Q: The target is a WYL domain-containing protein from Clostridiaceae, possibly just one domain of it.

Target sequence: MYPQDYRRPCEVISYYKEGKVYPLKFRFYSVENAAYYVYEVEKIYYVLEEHSNGLTEKTFFVRGKRKRLKERHALYLDPRHKSWWILT

Starting minibinder: QPPPRNRSIPVPLDPPRVEVNGFGVVSEVEIRADTEEELERRFRRVLDAAVRAWDRNEWRLDVELAQ

Backbone model:
């Protein structure tokens, strides 16, 4: 589990099939710009799974596209609240 | 009603679905299709509906648009 100062709330559109999760698009809100930064997931490089106390934490290392920019991001899926986070 | 037989008819545990997770509000639409072509077509429609909901800052999928 990542401490709060290492993660930010994130909204995700995902596809679930055959026990697998595929984040497709994600966004988070920038207070500085008063706007959402919206990304399409172009590639999932790696999925880190950690199993603990009957729960599975997943971190998706992805390449996201925002406008013309391609950026690497880590998307954390917290199983306790079914919530997504961008790791910083 | 008769009890289901636990061995003869498998029950799908994880049907394909699109999920919109608005951090604390989760909405999802199961995709039912008989062919891969139909699955892709329905998936694209549901995905488009999810994106339109995001554009309006809504976190619930519009079931009518997703069907």
């Amino acid at each position: 589990m990542y401490p709060q100062d290492y993660r930010r709330p994130c909204e995700v559109i995902s596809y679930y099939k055959e026990g697998k999760v595929y984040p497709l698009k994600f966004r988070f809100y920038s207070v500085e710009n008063a706007a959402y930064y919206v990304y399409e997931v172009e590639k999932i490089y790696y999925v880190l799974e950690e199993h603990s106390n009957g729960l599975t934490e997943k971190t998706f290392f992805v390449r996201g596209k925002r406008k013309r920019l391609k950026e690497r991001h880590a998307l954390y899926l917290d199983p306790r609240h079914k919530s997504w986070w961008i790791l910083t | 009603q008769p009890p289901p037989r636990n061995r003869s008819i498998p029950v799908p545990l994880d049907p394909p679905r699109v999920e919109v997770n608005g951090f604390g509000v989760v909405s999802e639409v199961e995709i039912r299709a008989d062919t891969e072509e139909e699955l892709e077509r329905r998936f694209r429609r549901v995905l488009d509906a999810a994106v339109r909901a995001w554009d309006r800052n809504e976190w619930r999928l519009d079931v009518e648009l997703a069907q």

A: All structures and outcomes here are computed predictions, not laboratory measurements.

Q: How does the binder fare with p.Asn21Thr + p.Phe43Tyr + p.Val51Thr?

A: It comes out behind the starting design, which remains the parent sequence. In the binder's first strand, Thr21 keeps the backbone pairing with target Val12 and the contact with target Trp84, but loses asparagine's hydrogen bond to the backbone of target Lys82. On the binder's helix, Tyr43 packs much as phenylalanine does, and Thr51 trades packing against target Lys25 for a hydrogen bond. The lost bond is a plausible cause, though this variant doesn't isolate it.

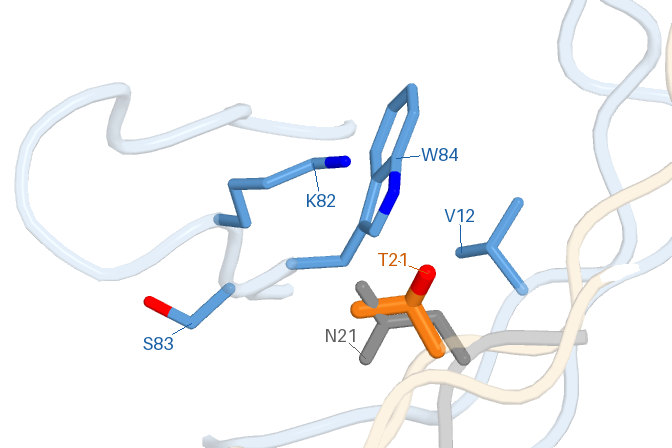
The binder edit p.Asn21Thr, old side chain in gray and new in orange, with target Val12, Lys82, Ser83 and Trp84 in blue. Throughout, dashed lines are the polar contacts of just the one model drawn; the discussion ignores those that don't recur across predictions.

Q: What about p.Asn57Tyr, in the loop after the helix?

A: It scores about level with the parent sequence and isn't kept. Binder Asn57 only grazes target Arg27 and Tyr36, whereas the larger tyrosine rests against Tyr36. That added packing brings no clear benefit here.

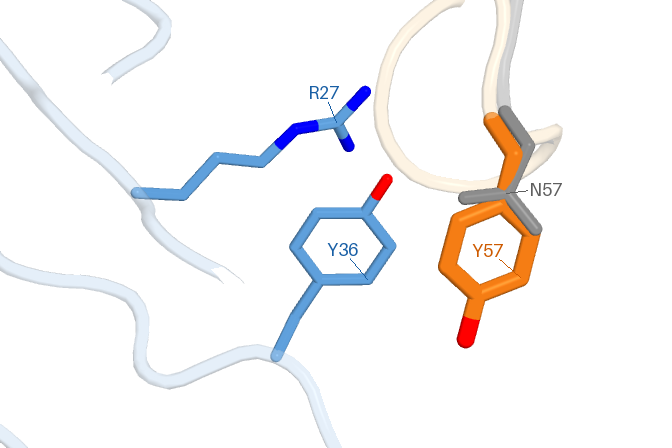
The edit p.Asn57Tyr beside target Arg27 and Tyr36.

Q: And p.Asp14Glu, in the loop before the first strand?

A: This comes out ahead, so Glu14 joins the parent sequence. Binder Asp14 hydrogen-bonds to the backbone of target Gly19, while glutamate, with the same charge and one more methylene, makes no lasting contact with the target. The contacts don't explain the gain.

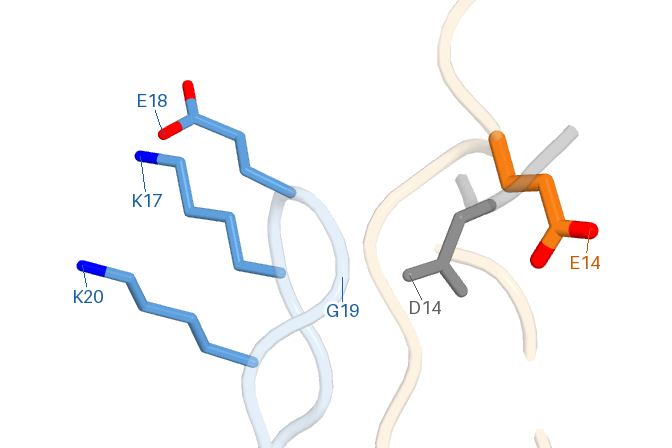
The edit p.Asp14Glu near target Lys17, Glu18, Gly19 and Lys20.

Q: What happens with p.Asn21His + p.Phe43Ile + p.Trp54Phe?

A: The variant scores far below the parent sequence. No reliable complex is predicted, so only the old contacts can be read. Binder Asn21 bonds to target Val12 and Lys82, binder Phe43 lies against target Tyr15 and Leu24, and binder Trp54 covers target Glu11 to Ile13 and Lys25 to Arg27. With all three sites altered, no single edit can be blamed.

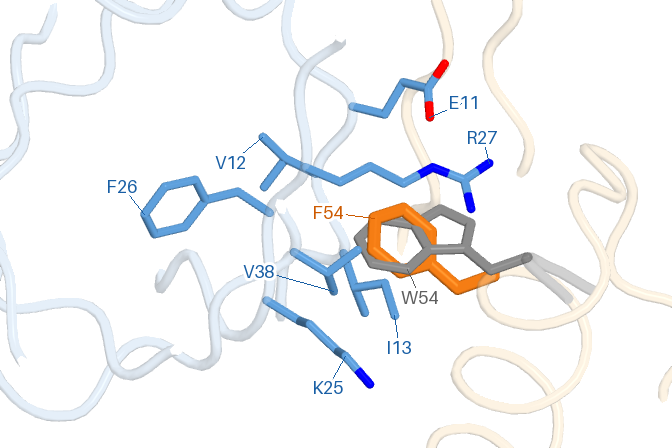
The edit p.Trp54Phe among target Glu11, Ile13, Lys25 and Arg27.

Q: What does p.Asn21Thr do alone?

A: It falls behind in the prediction. The backbone pairing with target Val12 and the packing against target Trp84 survive, but the hydrogen bond to the backbone of target Lys82 disappears again. Asparagine's amide probably reaches a partner that threonine's shorter, branched side chain cannot.

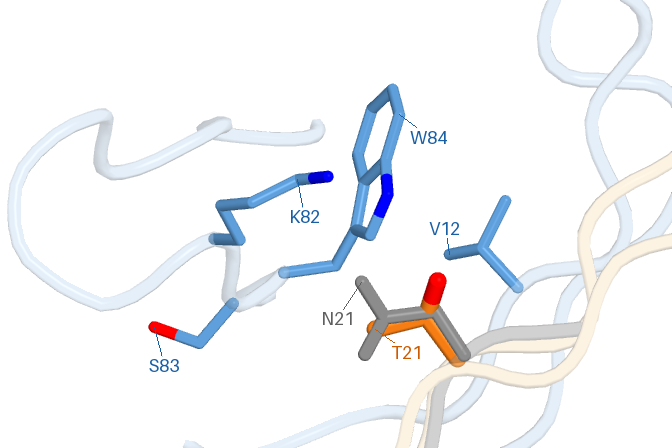
The edit p.Asn21Thr with target Val12, Lys82 and Trp84.

Q: How about p.Asn21Phe + p.Ala50Trp?

A: That pair comes out far behind, with no dependable placement on the target. Phenylalanine lacks the amide of binder Asn21, and tryptophan adds great bulk where the helix's small Ala50 meets target Ile13. Lost hydrogen bonding, crowding or both could be responsible.

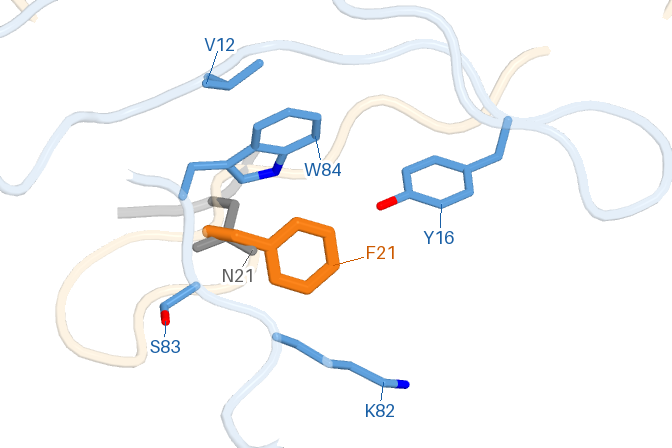
The edit p.Asn21Phe near target Val12, Tyr16, Lys82 and Trp84.

Q: Along the helix, what comes of p.Phe43Ile + p.Leu47Phe + p.Val51Leu?

A: It scores far below the parent sequence, and the binder's position becomes uncertain. Before the edits, these residues form a hydrophobic stripe: Phe43 against target Tyr15 and Leu24, Leu47 against target Leu24, and Val51 against target Lys25. The replacements are all hydrophobic too, which suggests that shape matters on this face.

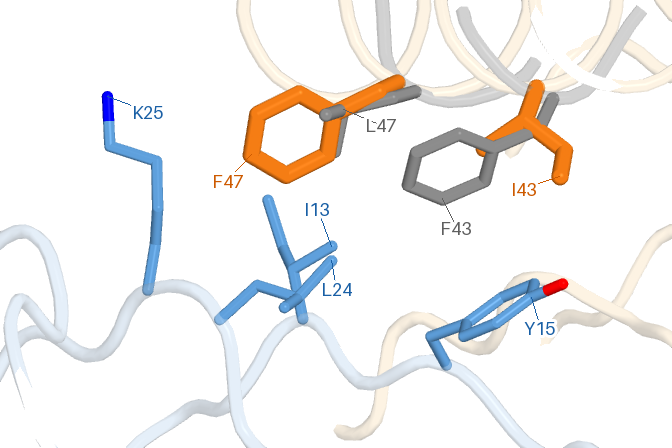
The edits p.Leu47Phe + p.Phe43Ile with target Ile13, Tyr15, Leu24 and Lys25.

Q: And along the strand, p.Arg17Ala + p.Glu19Ile + p.Asn21Gly?

A: The prediction puts it far behind and gives no trustworthy complex. In the parent sequence, these residues pair backbone to backbone with target Tyr16, Ser14 and Val12, respectively. The edits replace side chains that lie against target Tyr16 and Trp84, and flexible glycine may also loosen the strand.

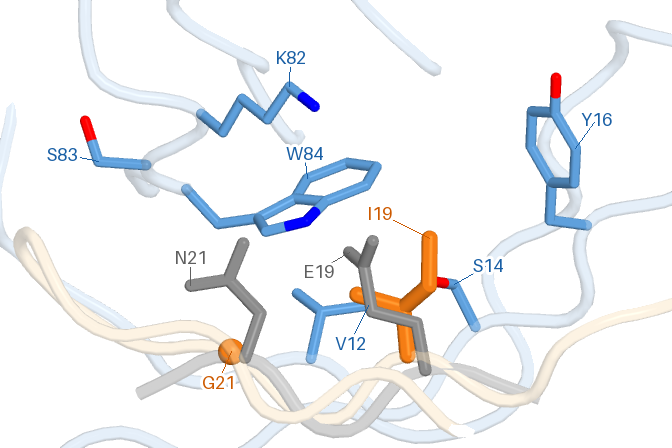
The edits p.Glu19Ile + p.Asn21Gly beside target Val12, Ser14, Tyr16 and Trp84.

Q: What about p.Arg17Gln + p.Glu19Lys + p.Phe23Asn?

A: This also scores far below, without a settled arrangement to inspect. Binder Arg17 loses its charge and binder Glu19 has its charge reversed, both beside target Tyr16. In the following loop, a small polar group replaces the ring resting on target Pro9 and Glu11. Any of these could contribute.

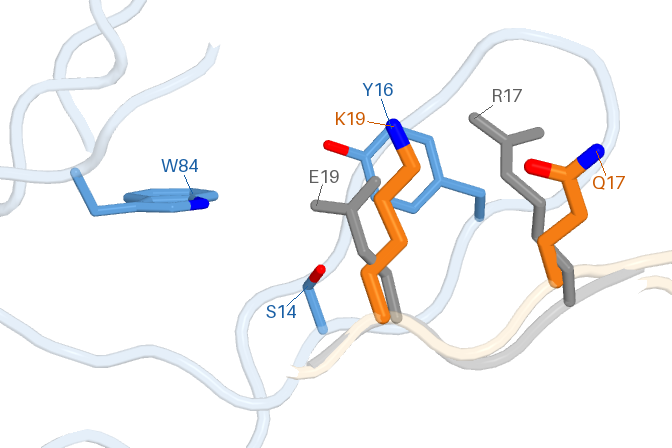
The edits p.Glu19Lys + p.Arg17Gln with target Ser14, Tyr16 and Trp84.

Q: How does p.Trp54Phe + p.Asn57Tyr + p.Trp59Tyr compare?

A: It scores above the parent sequence and replaces it. Binder Phe54 keeps most of tryptophan's contacts. Binder Tyr57 exchanges a hydrogen bond to target Arg27 for packing against target Arg27 and Tyr36. Binder Tyr59 hydrogen-bonds to target Glu11 and Arg27, where the parent sequence's Trp59 has no persistent contact. A salt bridge also appears between binder Asp55 and target Lys25. Tyrosine's hydroxyl can both donate and accept hydrogen bonds, which may suit this charged patch, but the credit belongs to the three edits together.

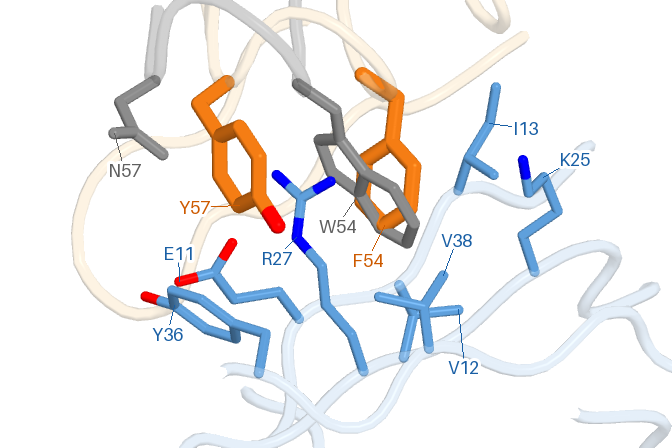
The edits p.Trp54Phe + p.Asn57Tyr among target Glu11, Ile13, Lys25, Arg27 and Tyr36.

Q: What is the result of p.Val18Ile + p.Phe23Ile?

A: The pair comes out ahead, and both edits are carried forward. Binder Ile18, like valine, only brushes the target's strand. Binder Ile23 stays on target Pro9 but leaves target Ser83 and Trp85 for Glu11. Elsewhere, binder Leu13 meets target Glu18, and binder Glu19 forms a salt bridge with target Lys82, although that lysine also sits near the binder's positive Arg17. A better local fit is plausible, but neither edit is tested alone.

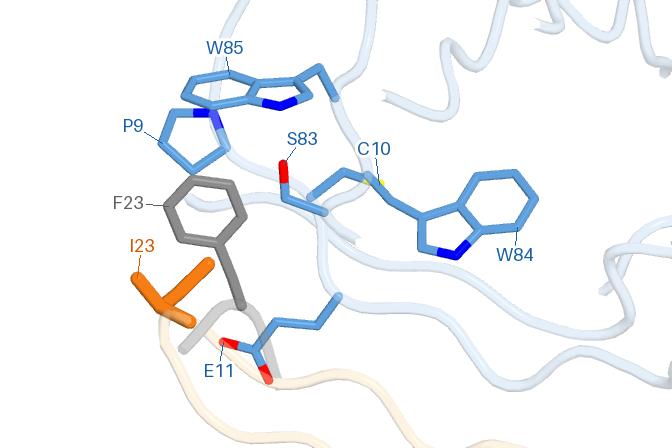
The edit p.Phe23Ile near target Pro9, Glu11, Ser83 and Trp85.

Q: And p.Leu13Glu + p.Asp55Asn + p.Tyr59Leu?

A: It lands far behind the parent sequence. Binder Glu13, in a loop, puts a negative charge beside target Glu18. The binder's neutral Asn55 loses the salt bridge to target Lys25, and its Leu59 still touches target Glu11 but forfeits the hydrogen bonds to target Glu11 and Arg27. Each change looks unfavorable, though their shares are unknown.

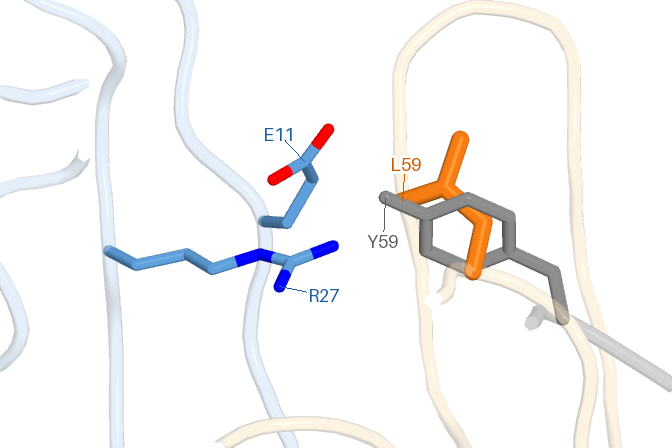
The edit p.Tyr59Leu beside target Glu11 and Arg27.

Q: What does p.Val51Thr do by itself?

A: The prediction is about even, and valine stays. Both side chains make only glancing contact with target Ile13 and Lys25, although binder Ala50 loses its packing against Ile13 in the variant. This helix position seems peripheral enough to accept a polar group of similar shape.

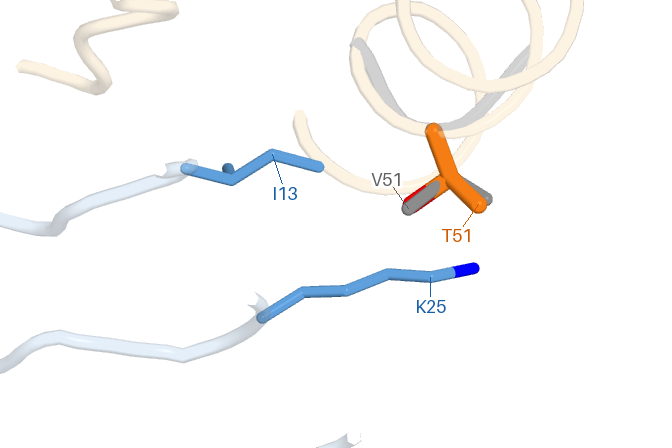
The edit p.Val51Thr with target Ile13 and Lys25.

Q: How about p.Ile23Phe + p.Val51Tyr + p.Tyr57Gly?

A: That scores far below the parent sequence. Binder Phe23 shifts from target Glu11 to Trp85, and binder Tyr51 gains packing against target Ile13 and Lys25. However, binder Gly57 has no ring to lay on target Arg27 and Tyr36, and binder Tyr59 loses its bond to Arg27. Disruption of that loop may outweigh the new packing, though the edits aren't separated.

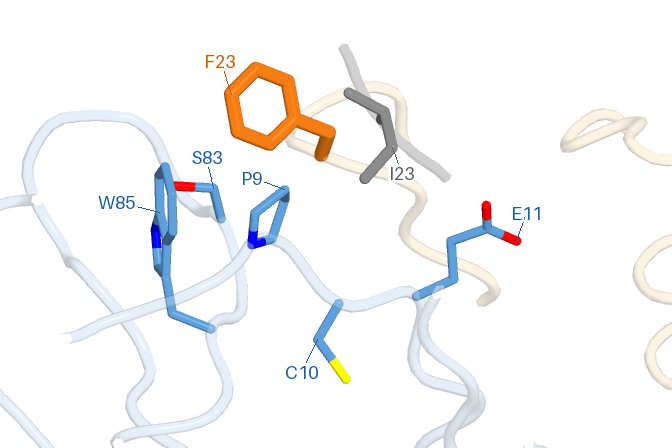
The edit p.Ile23Phe near target Pro9, Glu11 and Trp85.

Q: What happens with p.Arg42Ala, on the helix?

A: It roughly ties with the parent sequence, which stays as it is. Neither side chain holds a contact with the target, probably explaining the tolerance. The salt bridge between binder Glu19 and target Lys82 also disappears, suggesting that it contributes little.

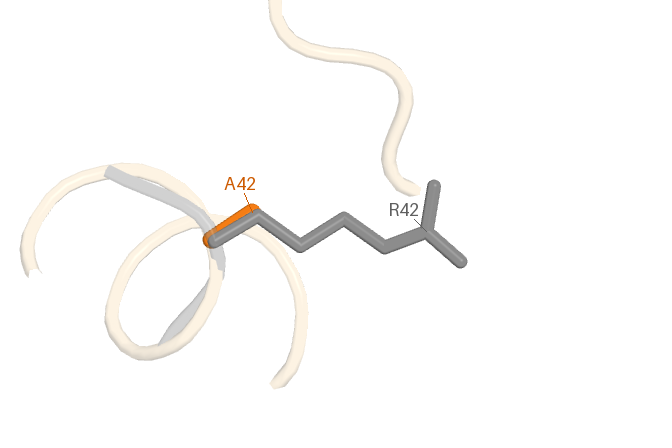
The edit p.Arg42Ala, with no target residue close enough to be drawn.

Q: And p.Ile23Trp + p.Ala50Val?

A: The variant comes out far behind. Binder Trp23 gains a hydrogen bond to target Glu11 but leaves target Pro9, while binder Val50 still meets target Ile13. Binder Tyr59 loses its packing against target Glu11 and its bond to target Arg27. Extra bulk at either edited site may unsettle neighboring contacts.

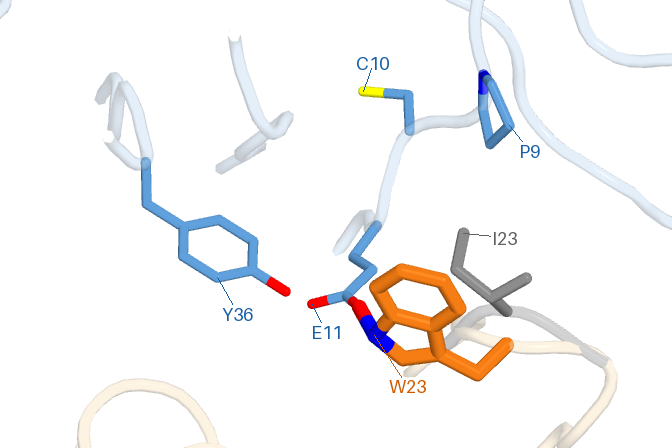
The edit p.Ile23Trp with target Pro9, Cys10, Glu11 and Tyr36.

Q: Where does p.Asp55Thr stand?

A: Far below the parent sequence, with no convincing complex predicted. Threonine cannot form the salt bridge that binder Asp55 makes with target Lys25, so this single edit points to an important charge pair. Its branching may also sit poorly in the helix.

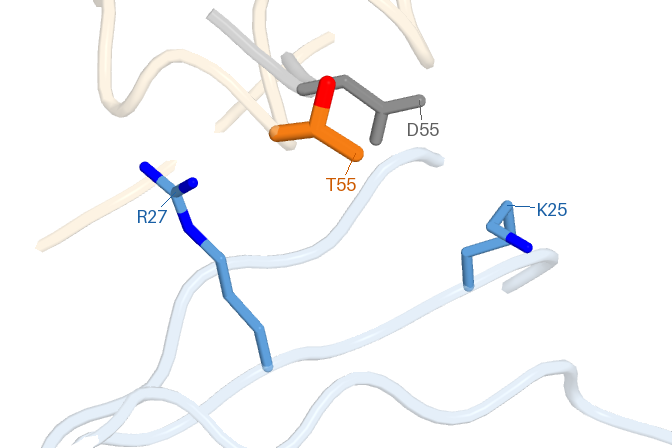
The edit p.Asp55Thr beside target Lys25 and Arg27.

Q: What about p.Pro16Gly + p.Phe54Trp + p.Tyr57Gly?

A: It comes out far behind in the prediction. The glycines remove loop packing, that of binder Pro16 against target Tyr15 and Lys17 and that of binder Tyr57 against target Arg27 and Tyr36. Binder Trp54 additionally reaches target Phe26 and Val38, but binder Asp55 loses its salt bridge. Looser loops and lost contacts may together outweigh the larger ring's reach.

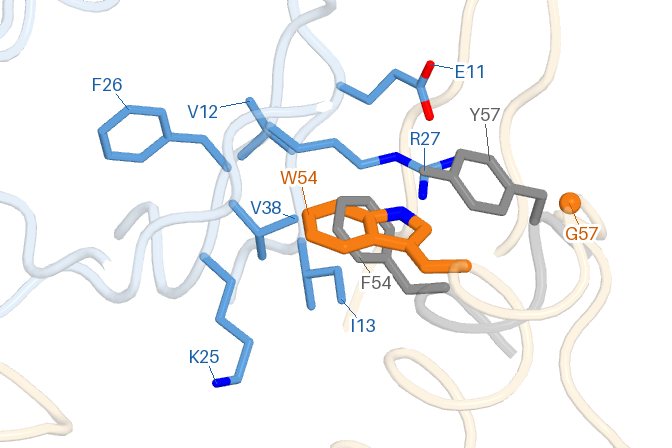
The edits p.Phe54Trp + p.Tyr57Gly among target Ile13, Lys25, Phe26, Arg27 and Val38.

Q: Which design is best overall?

A: The one carrying p.Asp14Glu + p.Val18Ile + p.Phe23Ile + p.Trp54Phe + p.Asn57Tyr + p.Trp59Tyr. It scores far above the start, and its interface is predicted with confidence.

Final sequence: QPPPRNRSIPVPLEPPRIEVNGIGVVSEVEIRADTEEELERRFRRVLDAAVRAFDRYEYRLDVELAQ

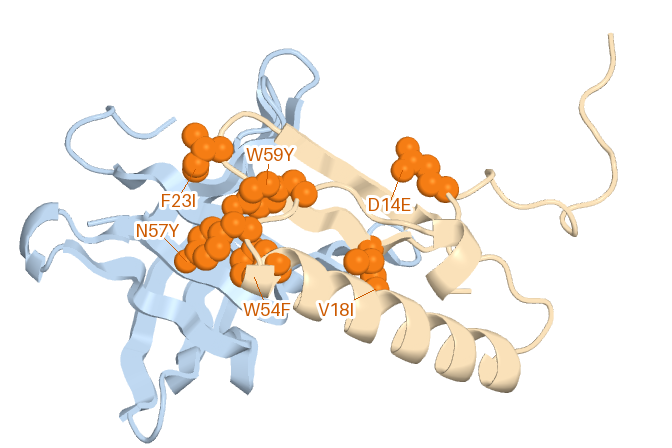
The whole final complex, with the target in pale blue, the binder in pale orange and side chains that differ from the start as orange spheres.

Q: What does this target want from a binder?

A: The predictions favor a binder strand whose Arg17, Glu19 and Asn21 pair with target Tyr16, Ser14 and Val12. Asparagine is preferred at position 21, probably because it also reaches the backbone of target Lys82. On either side, binder Pro16 and a medium-sized hydrophobic Ile23 supply packing, with Ile23 favored in company with Ile18. Binder Glu14 is preferred to aspartate for reasons that remain unclear.

They also favor a closely fitted hydrophobic helix face, with binder Phe43, Leu47, a small Ala50 and an aromatic Phe54 covering target Tyr15, Leu24 and Ile13. Beyond it, the binder's negative Asp55 pairs with target Lys25, while its Tyr57 and Tyr59, favored together with Phe54, offer rings and a hydroxyl to target Glu11, Arg27 and Tyr36.

On the binder, alanine at 42 and threonine at 51 are tolerated, while single edits argue against threonine at 21 or 55. Combined edits suggest, less directly, avoiding extra bulk at 23 and 50, a reshaped helix face, glycine at 16, 21 or 57, and a negative charge at 13 beside target Glu18.